Researcher: A phenylalanine at the very end of the chain marks this site on our target, a bacterial N-acetyltransferase.

The target sequence is MSSDEITITNNPEKGRYETTVDGKLALLEYRDAGGQRYYTHTEVPPALEGRGIGSRLACAALDEAQAQQLSIVPLCPFVRSYIDRHPEYKPLVKF

The starting nanobody is QVQLVESGGGLVRPGGSLRLSCAASGSISEFDLMGWYRQAPGKQRELVARILDDGMTHYADSVKGRFTISRDNAKNAVYLQMNSLKPEDTAVYYCNALIYRGELIDYWGQGTQVTVSS

Modelled complex:
């Protein structure tokens, strides 16, 4: 399996975006309530840090929110920081 | 169990100001999001303003520029400063606090009446 192949999937049953790299799960959790999507927690195992996996999770989540024109609430500090660095997502933040 | 208590409501003339306060029985630093909603007779409850734990705010378009939400961790309170009040601001105002503990958990106050009338 190629080291370049990282696939981010949305798991709506668990309310999270996820990927498994080297047998380790990285994730970005969300909860939908009141017509809004709350990004609640981001977790990247220490062994996977420094590879941009958290940013790829955030990118996938926010691209989908943008495509669906969702109203988002970034409870998670990682997602808030990502949006600060990528201000094209700021119009979605309507908490 | 967390309790939220609003105060500062009342009767005011158009163009006037009121400051609402929301006190919590626990520390407000525990909540991820706090805010104010309002409900006028015959209408659904609507968001007025919300504030994140880091101070980021959001306002309904109808109140932007006139209302300011703030939090003061030292006083353990959230405030809504309402300026340039209009008759359409008449409603019961509710404090809301939200926390994530594997699920989203909301707490609501009992409400305080604001009436803007000639």
């Amino acid at each position: 399996m190629s080291s370049d192949e990282i696939t981010i999937t949305n798991n709506p049953e668990k309310g999270r975006y996820e990927t498994t790299v080297d047998g380790k799960l990285a994730l970005l959790e969300y909860r939908d309530a009141g017509g809004q999507r709350y990004y609640t927690h981001t977790e990247v195992p220490p062994a996977l840090e420094g590879r941009g996996i958290g940013s790829r999770l955030a990118c996938a989540a926010l691209d989908e929110a943008q495509a669906q024109q969702l109203s988002i609430v970034p409870l998670c500090p990682f997602v808030r920081s990502y949006i600060d660095r990528h201000p094209e997502y700021k119009p979605l933040v309507k908490f | 169990q967390v309790q939220l208590v609003e105060s500062g409501g009342g009767l005011v003339r158009p163009g006037g100001s009121l400051r609402l306060s929301c006190a919590a029985s626990g520390s407000i630093s525990e909540f991820d999001l706090m805010g104010w909603y309002r409900q006028a007779p015959g209408k659904q409850r609507e968001l007025v303003a919300r504030i994140l734990d880091d101070g980021m705010t959001h306002y309904a378009d109808s109140v932007k520029g006139r209302f300011t939400i703030s939090r003061d961790n030292a006083k353990n309170a959230v405030y809504l400063q309402m300026n340039s009040l209009k008759p359409e601001d008449t409603a019961v105002y509710y404090c809301n606090a939200l926390i994530y503990r594997g699920e989203l958990i909301d707490y609501w106050g009992q409400g305080t009446q604001v009436t803007v009338s000639s």

How are its variants judged?

Modeller: Every verdict on binding, like every structure, is computed rather than measured. Each trial mutates the parent, meaning the best nanobody so far, and is compared with it.

Researcher: What do D32S and L33M in CDR1 do, with L104I in CDR3?

Modeller: The variant is predicted to bind far worse. S32 and M33 still touch target L75, and M33 adds target V73. However, I104 loses the leucine's contact with target R31, and binder R50 loses its hydrogen bond to target Y38. No single mutation can be blamed.

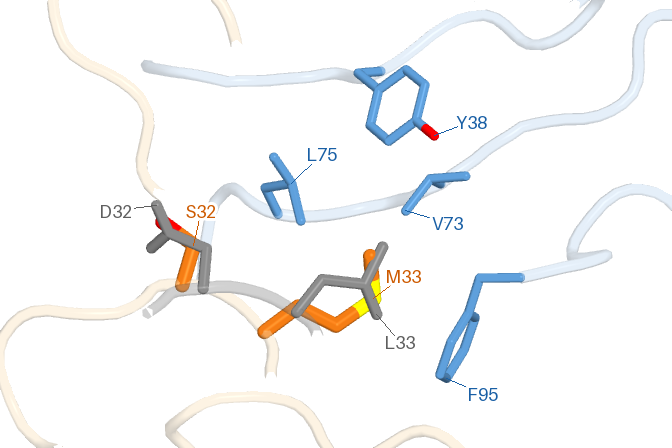
L33M and D32S near target V73, L75 and F95, with old side chains gray, new ones orange and target residues blue. Only one of the repeated predictions is pictured each time, with dashes for its possible hydrogen bonds; the discussion ignores those that don't recur across predictions.

Researcher: And R50Y with H58S, in CDR2?

Modeller: This pair is predicted to be helpful and enters the parent. Y50 trades arginine's hydrogen bonds to target Q36 and Y38 for packing against V73, while still touching F95. S58 bonds to the target backbone at V93 instead of K94 and F95. Target F95 also gains binder L47 while losing L33, L52 and M56. An aromatic ring may suit this hydrophobic patch, though the mutations share the credit.

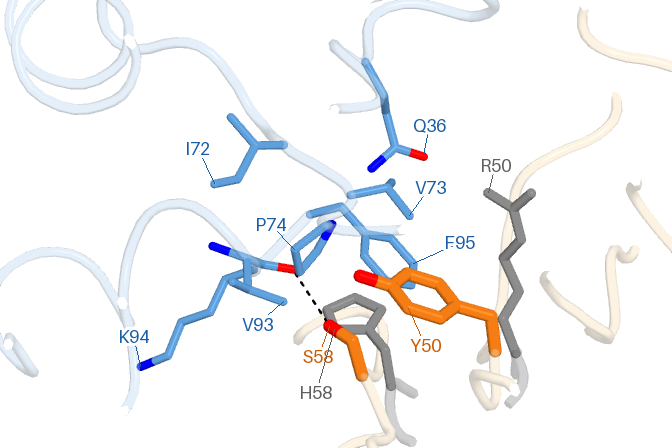
R50Y and H58S near target Q36, V73, V93 and F95.

Researcher: What about D32N with Y100E, in CDR3?

Modeller: They are predicted to be very harmful. N32 only grazes target L75. E100 forms a salt bridge with target R31, but gives up tyrosine's packing there and its hydrogen bond to target E29. Placing another acid near E29 may also be costly.

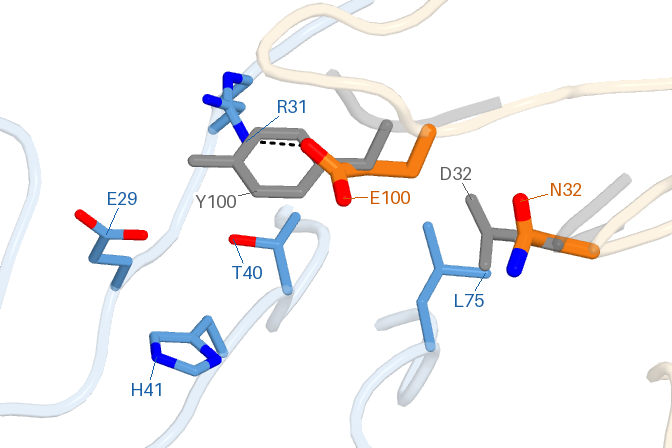
Y100E and D32N near target E29, R31, T40 and L75.

Researcher: How do Y100F, G102L and L104Y fare, all in CDR3?

Modeller: Binding is predicted to be much worse. No reliable pose emerges, so the new contacts are unknown. In the parent, each position touches target R31. Phenylalanine lacks the hydrogen-bonding hydroxyl, and larger residues at 102 and 104 may crowd the loop.

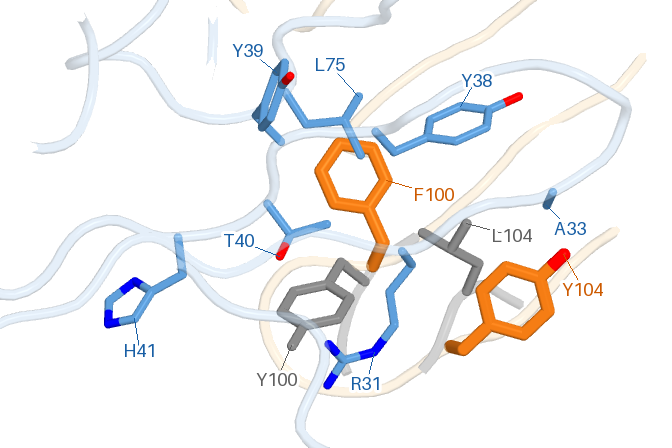
Y100F and L104Y laid onto the parent's pose, near target R31, Y38 and T40.

Researcher: What happens with L52G and S58P in CDR2?

Modeller: This nanobody is predicted to bind far worse, and its placement is uncertain. Glycine removes the side chain that rests against target P74 and R80. Proline has neither a hydroxyl nor a backbone NH, so probably cannot keep serine's bond to target V93.

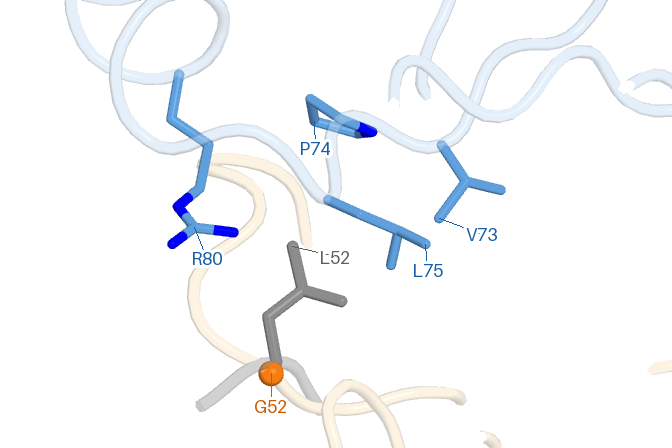
L52G laid onto the parent's pose, near target P74 and R80.

Researcher: And E30I, Y50R and D106T?

Modeller: Together they are predicted to be harmless, with no gain, so the parent stays. R50 recovers its hydrogen bonds to target Q36 and Y38 but leaves V73. Binder positions 30 in CDR1 and 106 in CDR3 have no lasting target contact before or after. Arginine may be adequate alongside S58, or the other mutations may offset a cost.

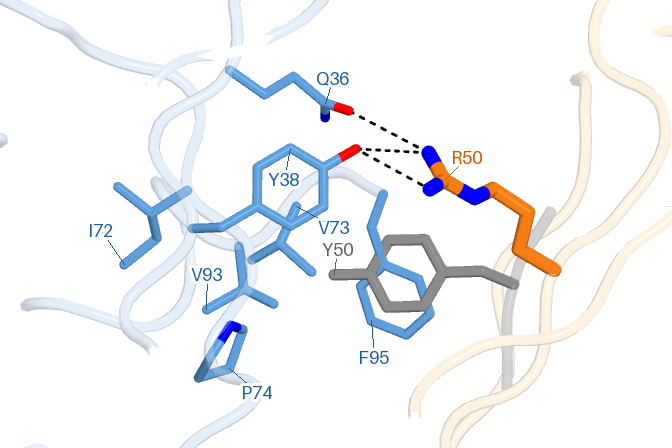
Y50R near target Q36, Y38, V73 and F95.

Researcher: What do Y100S and L104D give?

Modeller: They are predicted to be severely harmful. The pose is unresolved, but serine seems too short to replace tyrosine's bonds to target E29 and R31. Aspartate puts a charge where leucine lies against target R31 and Y38, probably sacrificing nonpolar packing.

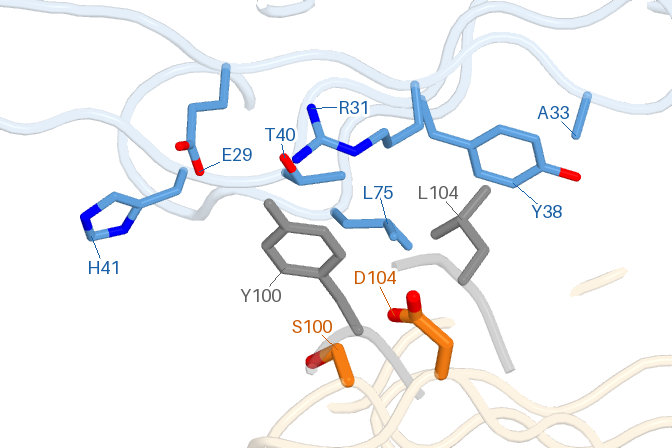
Y100S and L104D laid onto the parent's pose, near target E29, R31 and Y38.

Researcher: How about Y50R, D54Y and S58H in CDR2?

Modeller: That combination is predicted to bind worse. Y54 still touches target R80 but cannot keep aspartate's salt bridge. H58 loses serine's bond to target V93, while R50 again exchanges target V73 for Q36 and Y38. Any of these could contribute.

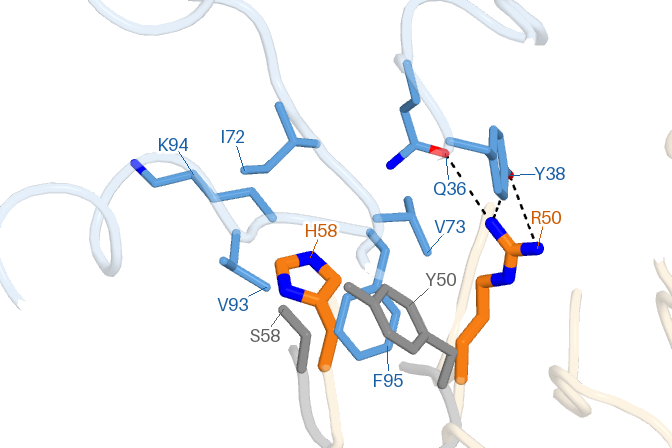
Y50R and S58H near target Q36, Y38, V93 and F95.

Researcher: And D106N alone?

Modeller: It is predicted to be helpful and is carried forward. Neither residue touches the target steadily, so contacts do not explain the gain. Removing the negative charge might influence CDR3's shape or longer-range electrostatics.

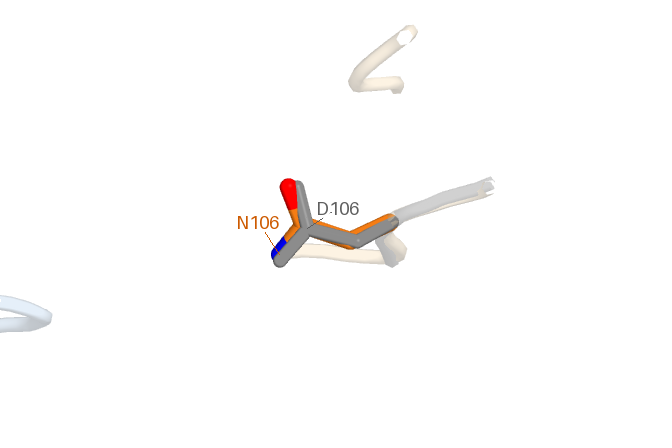
D106N, with no target residue near enough to draw.

Researcher: What about L52D with L98Q, in CDR3?

Modeller: Much worse binding is predicted, with no dependable pose. In the parent, L52 meets target P74 and R80, and L98 meets target Y38. Polar replacements probably weaken this packing, even though aspartate could in principle pair with the arginine.

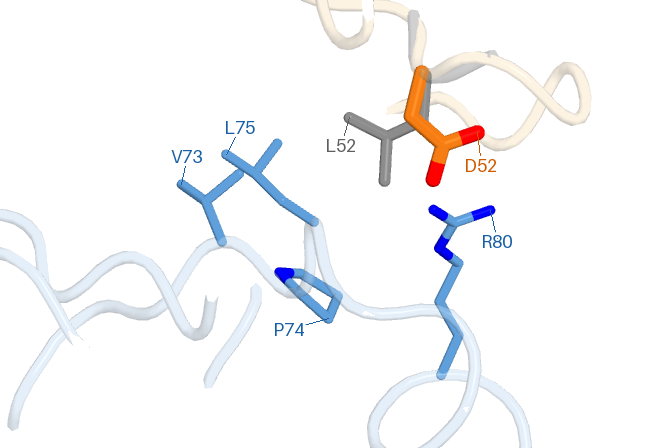
L52D laid onto the parent's pose, near target P74 and R80.

Researcher: What follows from I28D and E30I in CDR1, with T57A in CDR2?

Modeller: The variant is predicted to bind better and becomes the parent. None of these positions holds a stable target contact before or after, so the interface offers no explanation, and their contributions cannot be separated.

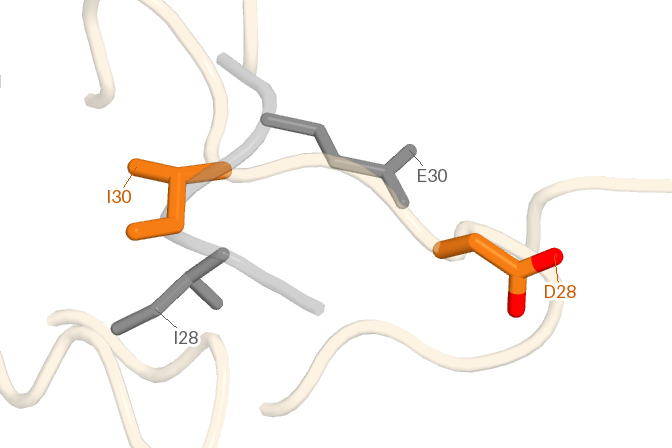
I28D and E30I, with the old binder laid onto the new pose and no target residue near enough to draw.

Researcher: And L98Y by itself?

Modeller: It is predicted to be very harmful. Tyrosine touches target Y38 as leucine does, but binder M56 loses contact with target V93. The larger ring may fit poorly and shift the nanobody, disturbing packing elsewhere.

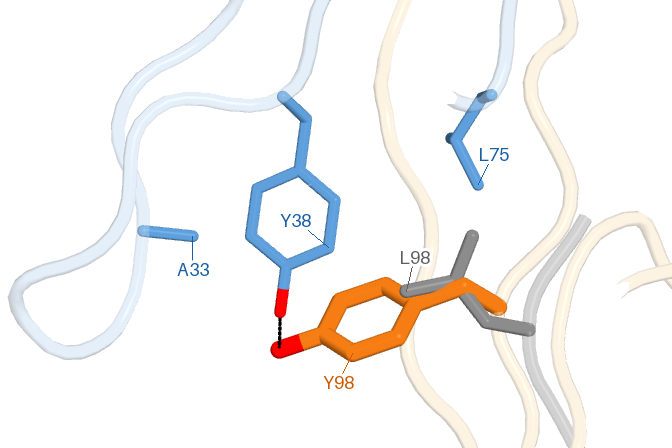
L98Y near target A33, Y38 and L75.

Researcher: What do the reversions Y50R, S58H and N106D do?

Modeller: The result is predicted to bind worse. R50 swaps packing on target V73 for bonds to Q36 and Y38, and H58 bonds to the target backbone at F95 instead of V93. This agrees with the earlier predicted gains from the opposite mutations.

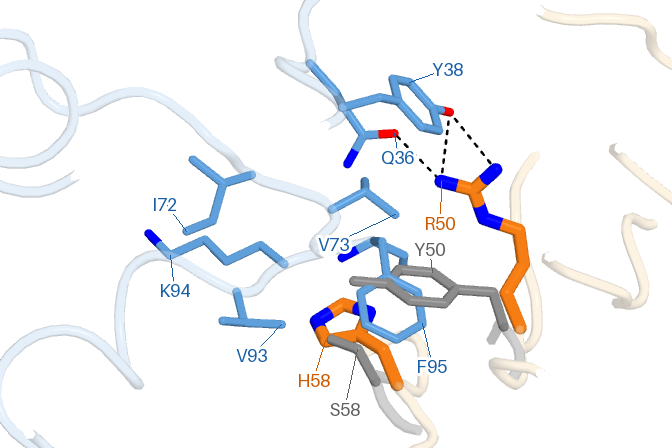
Y50R and S58H near target Y38, V73, K94 and F95.

Researcher: How does Y100N fare?

Modeller: On its own, it is predicted to be highly harmful. Asparagine still touches target T40, but loses the hydrogen bonds to target E29 and R31 and the packing against R31. Binder S58 also stops packing against target F95. Polarity alone seems insufficient without tyrosine's reach and flat ring.

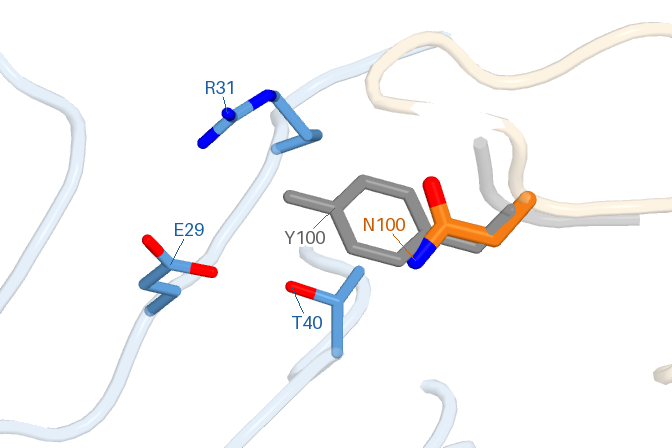
Y100N near target E29, R31 and T40.

Researcher: And L52F, D54E and S58A?

Modeller: This design is predicted to bind far worse. F52 adds contacts with target V73 and L75, and E54 keeps the salt bridge to target R80. But A58 loses the bond to target V93, binder Y50 leaves target V73, and binder M56 leaves target P74 and V93. Phenylalanine may be gaining its contacts by displacing its neighbours.

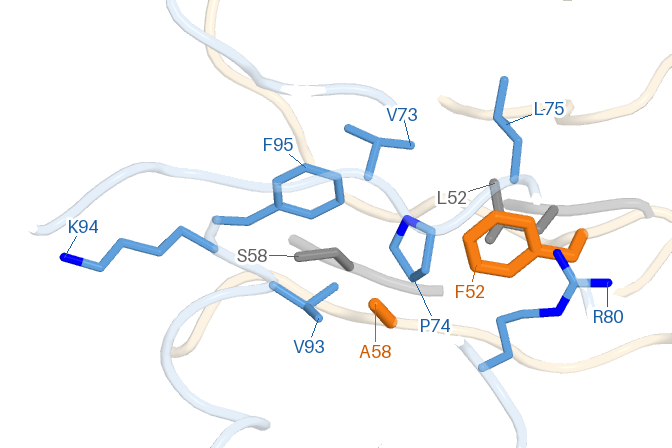
L52F and S58A near target V73, P74, R80 and V93.

Researcher: What about Y59I in CDR2, with L98I?

Modeller: They are predicted to be neutral, and the parent is kept. Either residue at 59 only brushes target F95. I98 preserves the contact with target Y38, plausibly because it matches leucine's size and hydrophobicity.

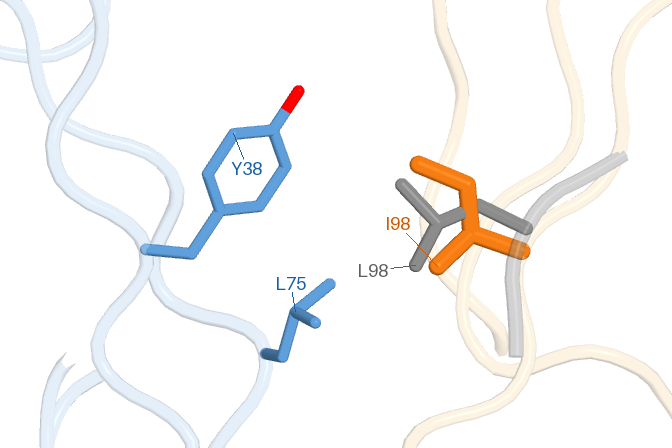
L98I near target Y38 and L75.

Researcher: And L98V, Y100G and G102D?

Modeller: Far worse binding is predicted. The shorter V98 no longer rests on target Y38, and G100 loses tyrosine's hold on target E29 and R31. D102 keeps the backbone hydrogen bond to target R31, so the two shortened side chains are the likelier causes.

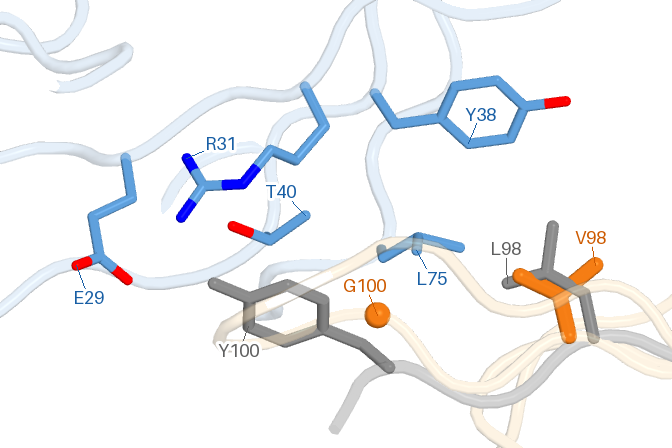
Y100G and L98V near target E29, R31, Y38 and L75.

Researcher: Which design comes out best?

Modeller: The one carrying I28D, E30I, R50Y, T57A, H58S and D106N. It is predicted to bind far better than the start, with a confidently modelled interface.

Its sequence is QVQLVESGGGLVRPGGSLRLSCAASGSDSIFDLMGWYRQAPGKQRELVAYILDDGMASYADSVKGRFTISRDNAKNAVYLQMNSLKPEDTAVYYCNALIYRGELINYWGQGTQVTVSS

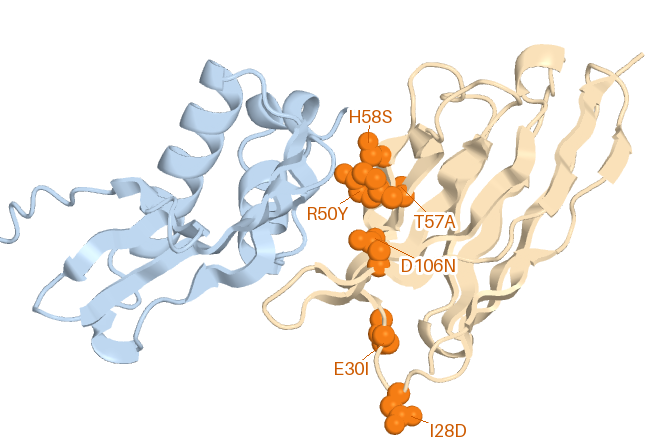
The final complex, with the target pale blue, the binder pale orange and side chains that differ from the start as orange spheres.

Researcher: So what does this target want from a binder?

Modeller: In CDR3, the predictions favor tyrosine at 100, bonding to target E29 and R31, and a medium aliphatic residue at 98, leucine or isoleucine, against target Y38. Single mutations support the importance of both positions. The best design also keeps G102 and L104 against target R31, and D32 and L33 against target L75, though these are varied only in combinations.

In CDR2, they favor Y50 with S58, covering target V73 and F95 and bonding to the V93 backbone. Binder L52 and M56 supply nonpolar packing against target P74 and R80, while binder D53 and D54 pair with that arginine's charge. Away from the interface, asparagine is favored over aspartate at 106.

The predictions argue against replacing Y100, putting a bulky ring at 98, or trading the nanobody's interface leucines for tiny or polar residues. An added contact or salt bridge is not expected to rescue a design that loses the packing around it.